Designing a nanobody against Marinobacter acetolactate synthase

The target is acetolactate synthase from Marinobacter, possibly a single domain of it: MTTSTENAKTHTLTCRMAAEAAAIERLCQVTRIRGFRIEQMQVQTDAGELEISMTLSGERSIDMLRSQIEKLHTVLSLQPEAMPSPGTAADMRQTA

The starting nanobody, numbered sequentially along its chain: QWQLVESGGGLVQAGGSLRLSCTASGFKVYEVSMGWYRQTAGNEREWVAFIFPSGIKNYADSVEGRFTISRDNAKNTVYLQMNSLKPEDTAVYYCAAREWPPETPRFKTYWGQGTPVTVSS

Structure prediction before any mutation:
Amino acid sequence: MTTSTENAKTHTLTCRMAAEAAAIERLCQVTRIRGFRIEQMQVQTDAGELEISMTLSGERSIDMLRSQIEKLHTVLSLQPEAMPSPGTAADMRQTA
Amino acid sequence: QWQLVESGGGLVQAGGSLRLSCTASGFKVYEVSMGWYRQTAGNEREWVAFIFPSGIKNYADSVEGRFTISRDNAKNTVYLQMNSLKPEDTAVYYCAAREWPPETPRFKTYWGQGTPVTVSS
């Protein structure tokens, strides 16, 4: 059995949006235009807002897509990139 | 413990200005999406403005052009500058921070205590 760390390029992103009529359509449009396929999408209404999770596949930069999602007028939050903690653990998971 | 403390609310005449402050502890204001909501009696809280870690800002249509969100990373504080205030801006204003917890794939929202703003005509 041959194992590779790069067999698939999949991403998971979650954002929170104001519940405007075209919010979901605009998110999907931006995602497609940036070259990603939506493999799974879940939309939950919470307190009159939308929390939307997507599983995406694509070869292009996820950071470019993240920037375009943030520029959508109705986007209120976007899942952050992982960042290392300063000055204590080398492990980003903070389990030490 | 994540905590948010708002200040700067009060009574102001229509056309006036007010600046709200939200000081955070337990996290850095540049690490998460932060913003402001407001609530009138009998209604759900509605979003007003948000700022992302990237510095991108979004505003509700009802306040765009009049309100400005900003942050001061050294003071770990987010501001809402409210100009050209109208009586319909009367509400309790809440600071919000959205955490992406490591163990759950869903945002968790932290709220301040609220700071009342009254705009008289």

Every structure and outcome here is predicted, and none rests on a laboratory measurement.

Q: What does the substitution F52N, in the binder's CDR2, do to the starting design?

A: Predicted binding is much weaker. F52 lies against target E70, V75, L76 and S77, whereas the asparagine version has no reliable bound position. A small polar amide probably suits this partly hydrophobic patch poorly. The starting design remains the reference, the best design so far and the base for the next.

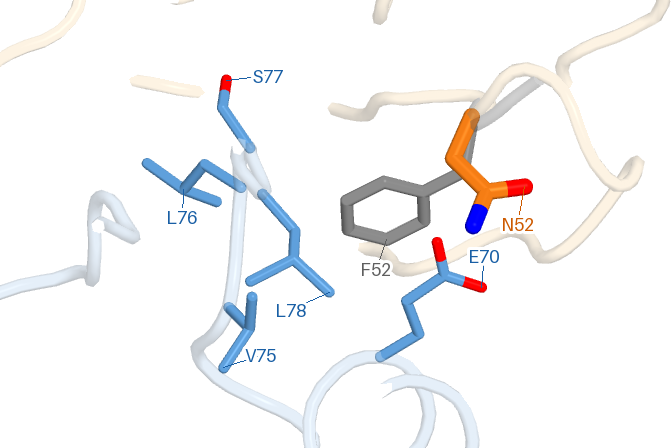
F52N laid onto the earlier pose near target E70, V75, L76 and S77, with the old side chain gray, the new one orange and target residues blue. Only one of the repeated predictions is pictured each time, with dashes for its possible hydrogen bonds; the text goes by what most predictions agree on, which may be fewer bonds.

Q: How does the binder fare with S33F in CDR1 and F107H in CDR3?

A: It is predicted to bind far worse. In the reference, S33 touches target S77, while F107 nestles among target T14, C15, R16, E51, S77, L78 and Q79 and hydrogen-bonds to E51 through its backbone. The new design cannot be placed with confidence. Crowding at 33, lost hydrophobic packing at 107, or both could be responsible, and neither substitution is kept.

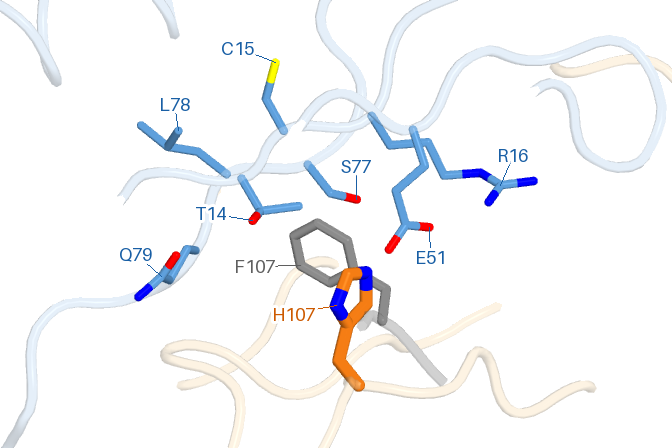
F107H overlaid on the earlier pose, among target T14, R16, E51, S77 and Q79.

Q: What follows from P101V in the binder's CDR3?

A: The design is predicted to bind better and becomes the reference. Neither proline nor valine makes a lasting contact with the target, so contacts do not explain the gain. Removing proline's backbone constraint may help the loop settle.

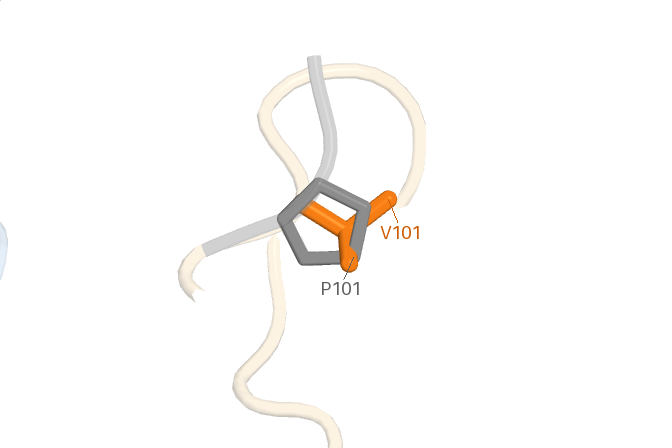
P101V, with no target residue near enough to be drawn.

Q: What happens when the binder takes I56R in CDR2 and R98Y in CDR3?

A: Predicted binding is weaker, so the reference stands. R56 rests against target E70 and K71, as isoleucine does. Y98 still meets target R16 and S77 and removes a positive charge near R16, but the salt bridge to target E49 becomes a hydrogen bond. Elsewhere, hydrogen bonds disappear between binder N58 and the target E70 backbone, and between binder D61 and target H73. The cost cannot be assigned to either substitution alone.

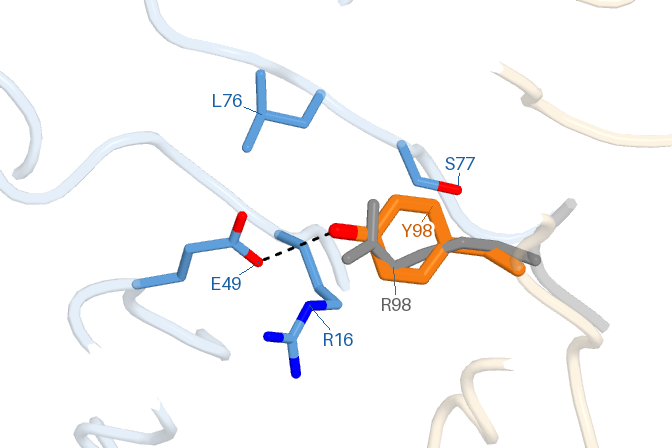
R98Y beside target R16, E49, L76 and S77.

Q: How does S54Y, in the binder's CDR2, compare with the reference?

A: It is predicted to bind much more weakly and is dropped. The serine hydroxyl hydrogen-bonds to target E70, and with tyrosine no dependable complex emerges. Tyrosine also has a hydroxyl, but carries it at the end of a bulky ring, probably too far out to do the same job.

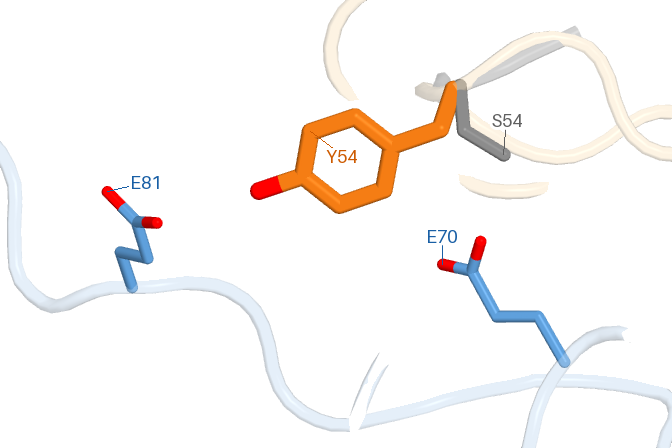
S54Y superimposed on the earlier pose, with target E70 and E81.

Q: What is the effect of F107Y in the binder's CDR3?

A: Predicted binding is far weaker, and phenylalanine stays. Its ring sits among target T14, C15, E51, S77, L78 and Q79, but adding just a hydroxyl leaves the binder's placement uncertain. This suggests a snug site with little room for an extra polar group.

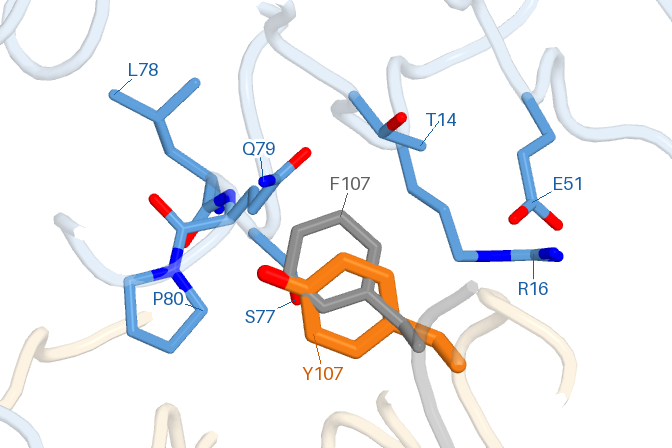
F107Y among target T14, R16, E51, S77, L78 and Q79.

Q: What comes of R106L, also in the binder's CDR3?

A: This design is predicted to bind worse and is set aside. In the current reference, R106 forms salt bridges with target D46 and E51. Leucine only grazes E51, and binder F107 also loses its packing against that residue. The acidic patch appears to favor a long, positively charged partner.

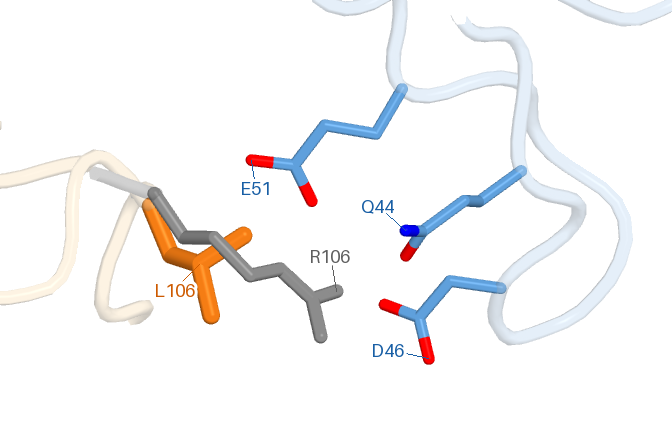
R106L near target Q44, D46 and E51.

Q: How does the binder respond to S54N in CDR2?

A: It is predicted to bind much worse, so serine is retained. The reference has a hydrogen bond from S54 to target E70, while the asparagine design finds no convincing pose. Together with S54Y, this suggests that hydrogen-bonding ability is not enough and that serine's small size matters.

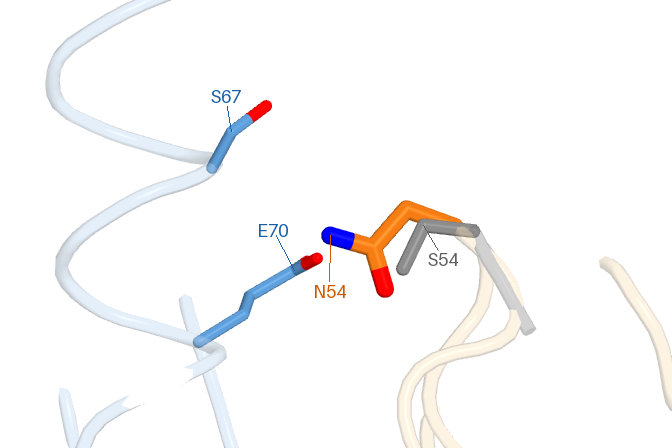
S54N laid onto the earlier pose, beside target S67 and E70.

Q: What do Y59T in CDR2 and W100N in CDR3 do to the binder?

A: Predicted binding is much weaker, and both are discarded. Y59 only brushes target H73, and threonine makes no consistent contact. W100 spreads across target T14, Q79 and P80, of which asparagine keeps just Q79. The backbone of binder P105 gains a hydrogen bond to target T14, while that of binder F107 loses its bond to target E51. Losing the broad tryptophan ring is a plausible cause, though its effect is not isolated.

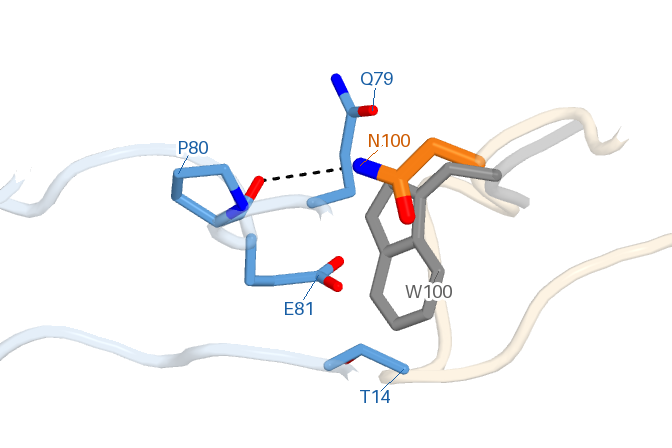
W100N with target T14, Q79, P80 and E81.

Q: What if the binder combines W100N with S33L in CDR1?

A: The pair is predicted to bind far more weakly, leaving the reference unchanged. S33 normally meets target S77, and W100 covers target T14, Q79 and P80, but the new complex is too uncertain for its contacts to be read. Both designs containing W100N fare badly, yet each carries another substitution that could contribute.

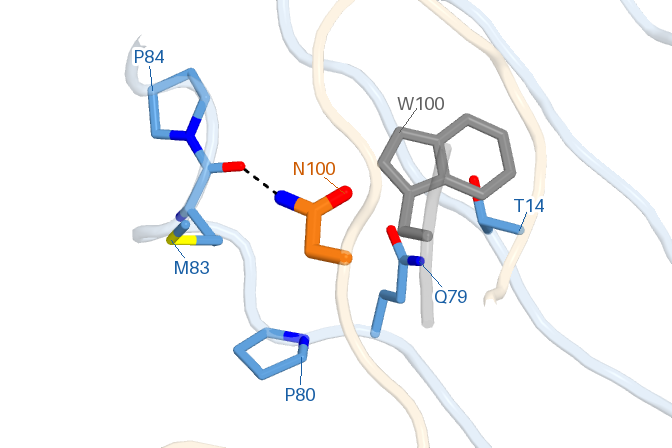
W100N near target T14, Q79, P80, M83 and P84.

Q: Where does F50S, in CDR2, leave the binder?

A: Its predicted binding is far weaker, and the substitution is not adopted. F50 leans on target L76, whereas the serine design has no trustworthy placement. A tiny polar side chain probably cannot supply the hydrophobic surface that this leucine needs.

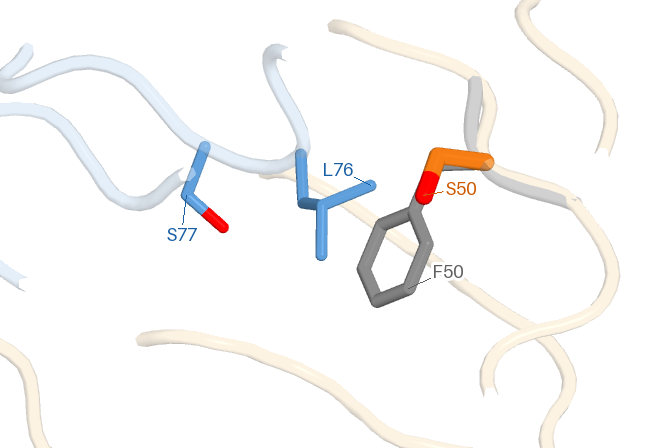
F50S overlaid on the earlier pose, next to target L76 and S77.

Q: How does the binder fare with F50V in CDR2 and R98I in CDR3?

A: It is predicted to bind more tightly, and both substitutions join P101V in the reference. Valine preserves the contact with target L76, so a ring is not required there. I98 stays against target S77, giving up arginine's salt bridge to target E49 along with its position close to the positive target R16. Binder S33 gains hydrogen bonds to target S77 and the L76 backbone. Less repulsion and a closer fit may both help, but the credit cannot be divided between the substitutions.

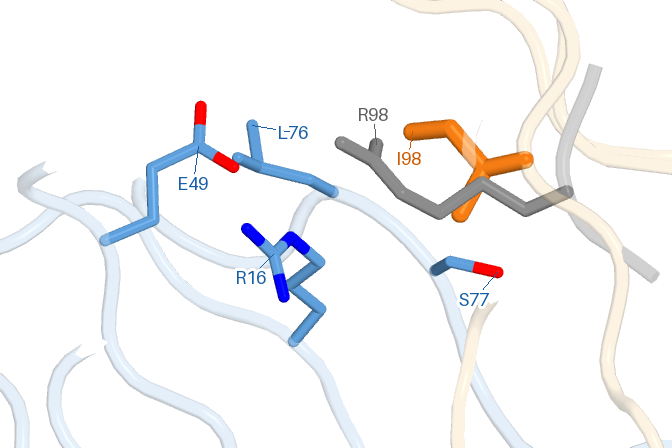
R98I with target R16, E49, L76 and S77.

Q: What is the effect of F52L in the binder's CDR2?

A: Predicted binding is stronger, making this the new reference. Phenylalanine touches target E70, V75 and L76, while leucine keeps only E70, and binder D61 loses its hydrogen bond to target H73. These losses do not account for the gain. Set beside F52N, the result suggests that the position needs hydrophobic character but no aromatic ring.

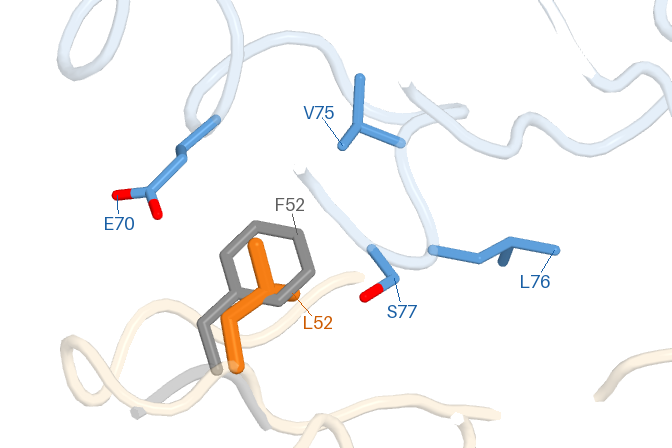
F52L beside target E70, V75, L76 and S77.

Q: What does I56R, in the binder's CDR2, do on its own?

A: Predicted binding is about the same, and the reference keeps isoleucine. I56 rests on target E70, whereas arginine lies along target K71 and hydrogen-bonds to the backbones of E70 and K71. The cost of ordering a flexible, charged side chain and stripping away its water may cancel the value of those bonds.

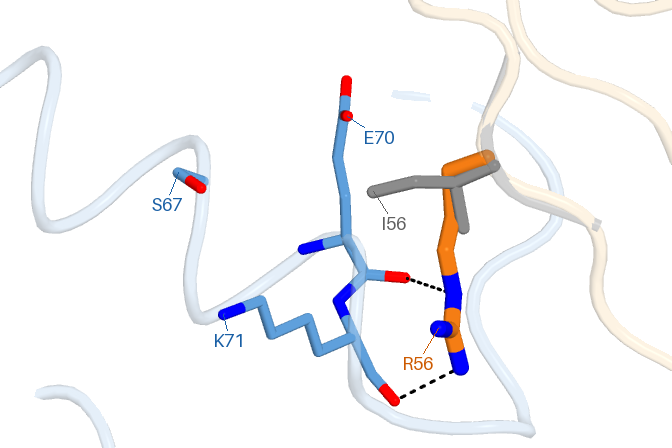
I56R near target S67, E70 and K71.

Q: What happens when the binder takes S33F in CDR1 and S54D in CDR2?

A: The design is predicted to bind far worse and is not kept. F33 presses against target S77 and L78 but lacks serine's hydrogen bonds to S77 and the L76 backbone. D54 replaces a hydrogen bond to target E70 with a negative charge beside that acidic residue. Binder I98 also loses touch with target S77, although binder D61 regains its bond to target H73. Either substitution could plausibly do the damage.

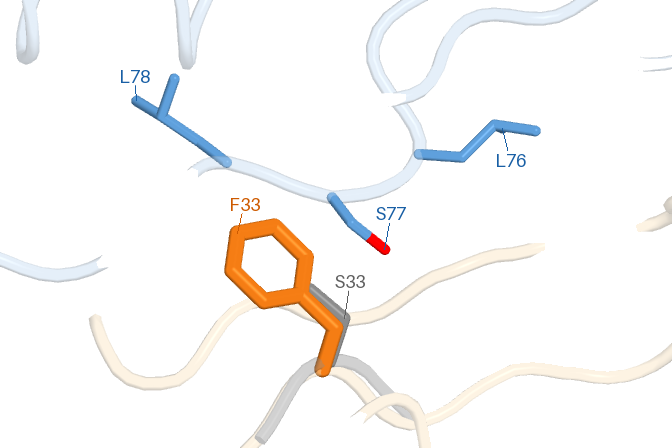
S33F with target L76, S77 and L78.

Q: How does S33T, in the binder's CDR1, compare with the reference?

A: Predicted binding is essentially unchanged, so serine stays. Threonine keeps the packing against target S77 and the hydrogen bonds to S77 and the L76 backbone. Binder R106 no longer sits near the like charge of target R16, without evident benefit. An extra methyl group seems tolerable when the hydroxyl remains.

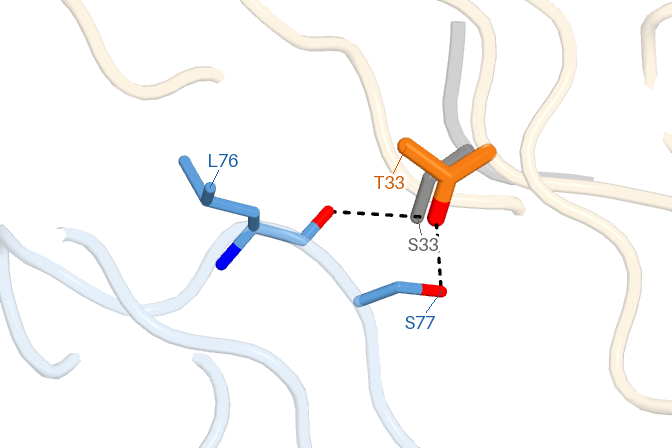
S33T beside target L76 and S77.

The best design overall carries F50V, F52L, R98I and P101V, has a confidently modelled interface, and is predicted to bind far better than the starting nanobody: QWQLVESGGGLVQAGGSLRLSCTASGFKVYEVSMGWYRQTAGNEREWVAVILPSGIKNYADSVEGRFTISRDNAKNTVYLQMNSLKPEDTAVYYCAAIEWVPETPRFKTYWGQGTPVTVSS

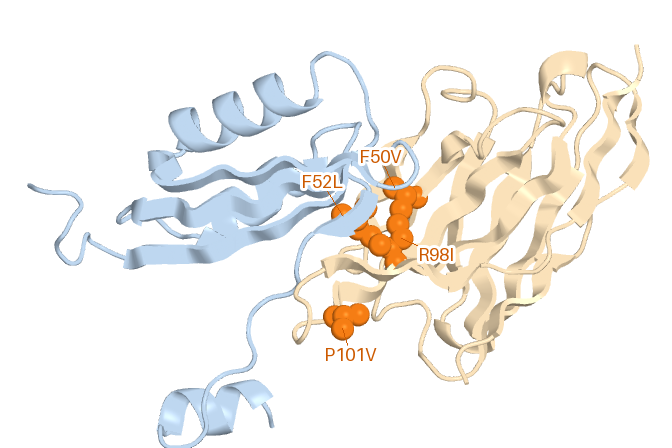
The whole final complex, with the target pale blue, the binder pale orange and the side chains that differ from the start as orange spheres.

For this target, the predictions favor a CDR3 with phenylalanine at 107, seated among target T14, C15, R16, E51, S77 and L78, and arginine at 106, facing the acidic target D46 and E51. Valine is preferred to proline at 101, despite having no steady contact. Tryptophan at 100, over target T14, Q79 and P80, and isoleucine at 98, against target S77, are also favored, though only on the evidence of paired substitutions.

Elsewhere in the binder, the predictions favor moderately sized hydrophobic side chains at 50 and 52, against target L76 and E70 respectively. Small hydroxyl-bearing residues suit the nearby polar sites: serine or threonine at 33 for target S77 and the L76 backbone, and serine at 54 for target E70. Position 56 accepts isoleucine or arginine. In the modelled complex, binder Y37 bonds to target E49, binder W47 covers target A18 and L76, and binder N58 bonds to the target backbone at E70, L72 and V75, but no design varies these positions.

The predictions argue against small polar residues at binder positions 50 and 52, larger side chains at 54, leucine in place of the charge at 106, and tyrosine at 107. Less directly, they also discourage bulky hydrophobic residues at 33, a negative charge at 54 and the loss of the ring at 100.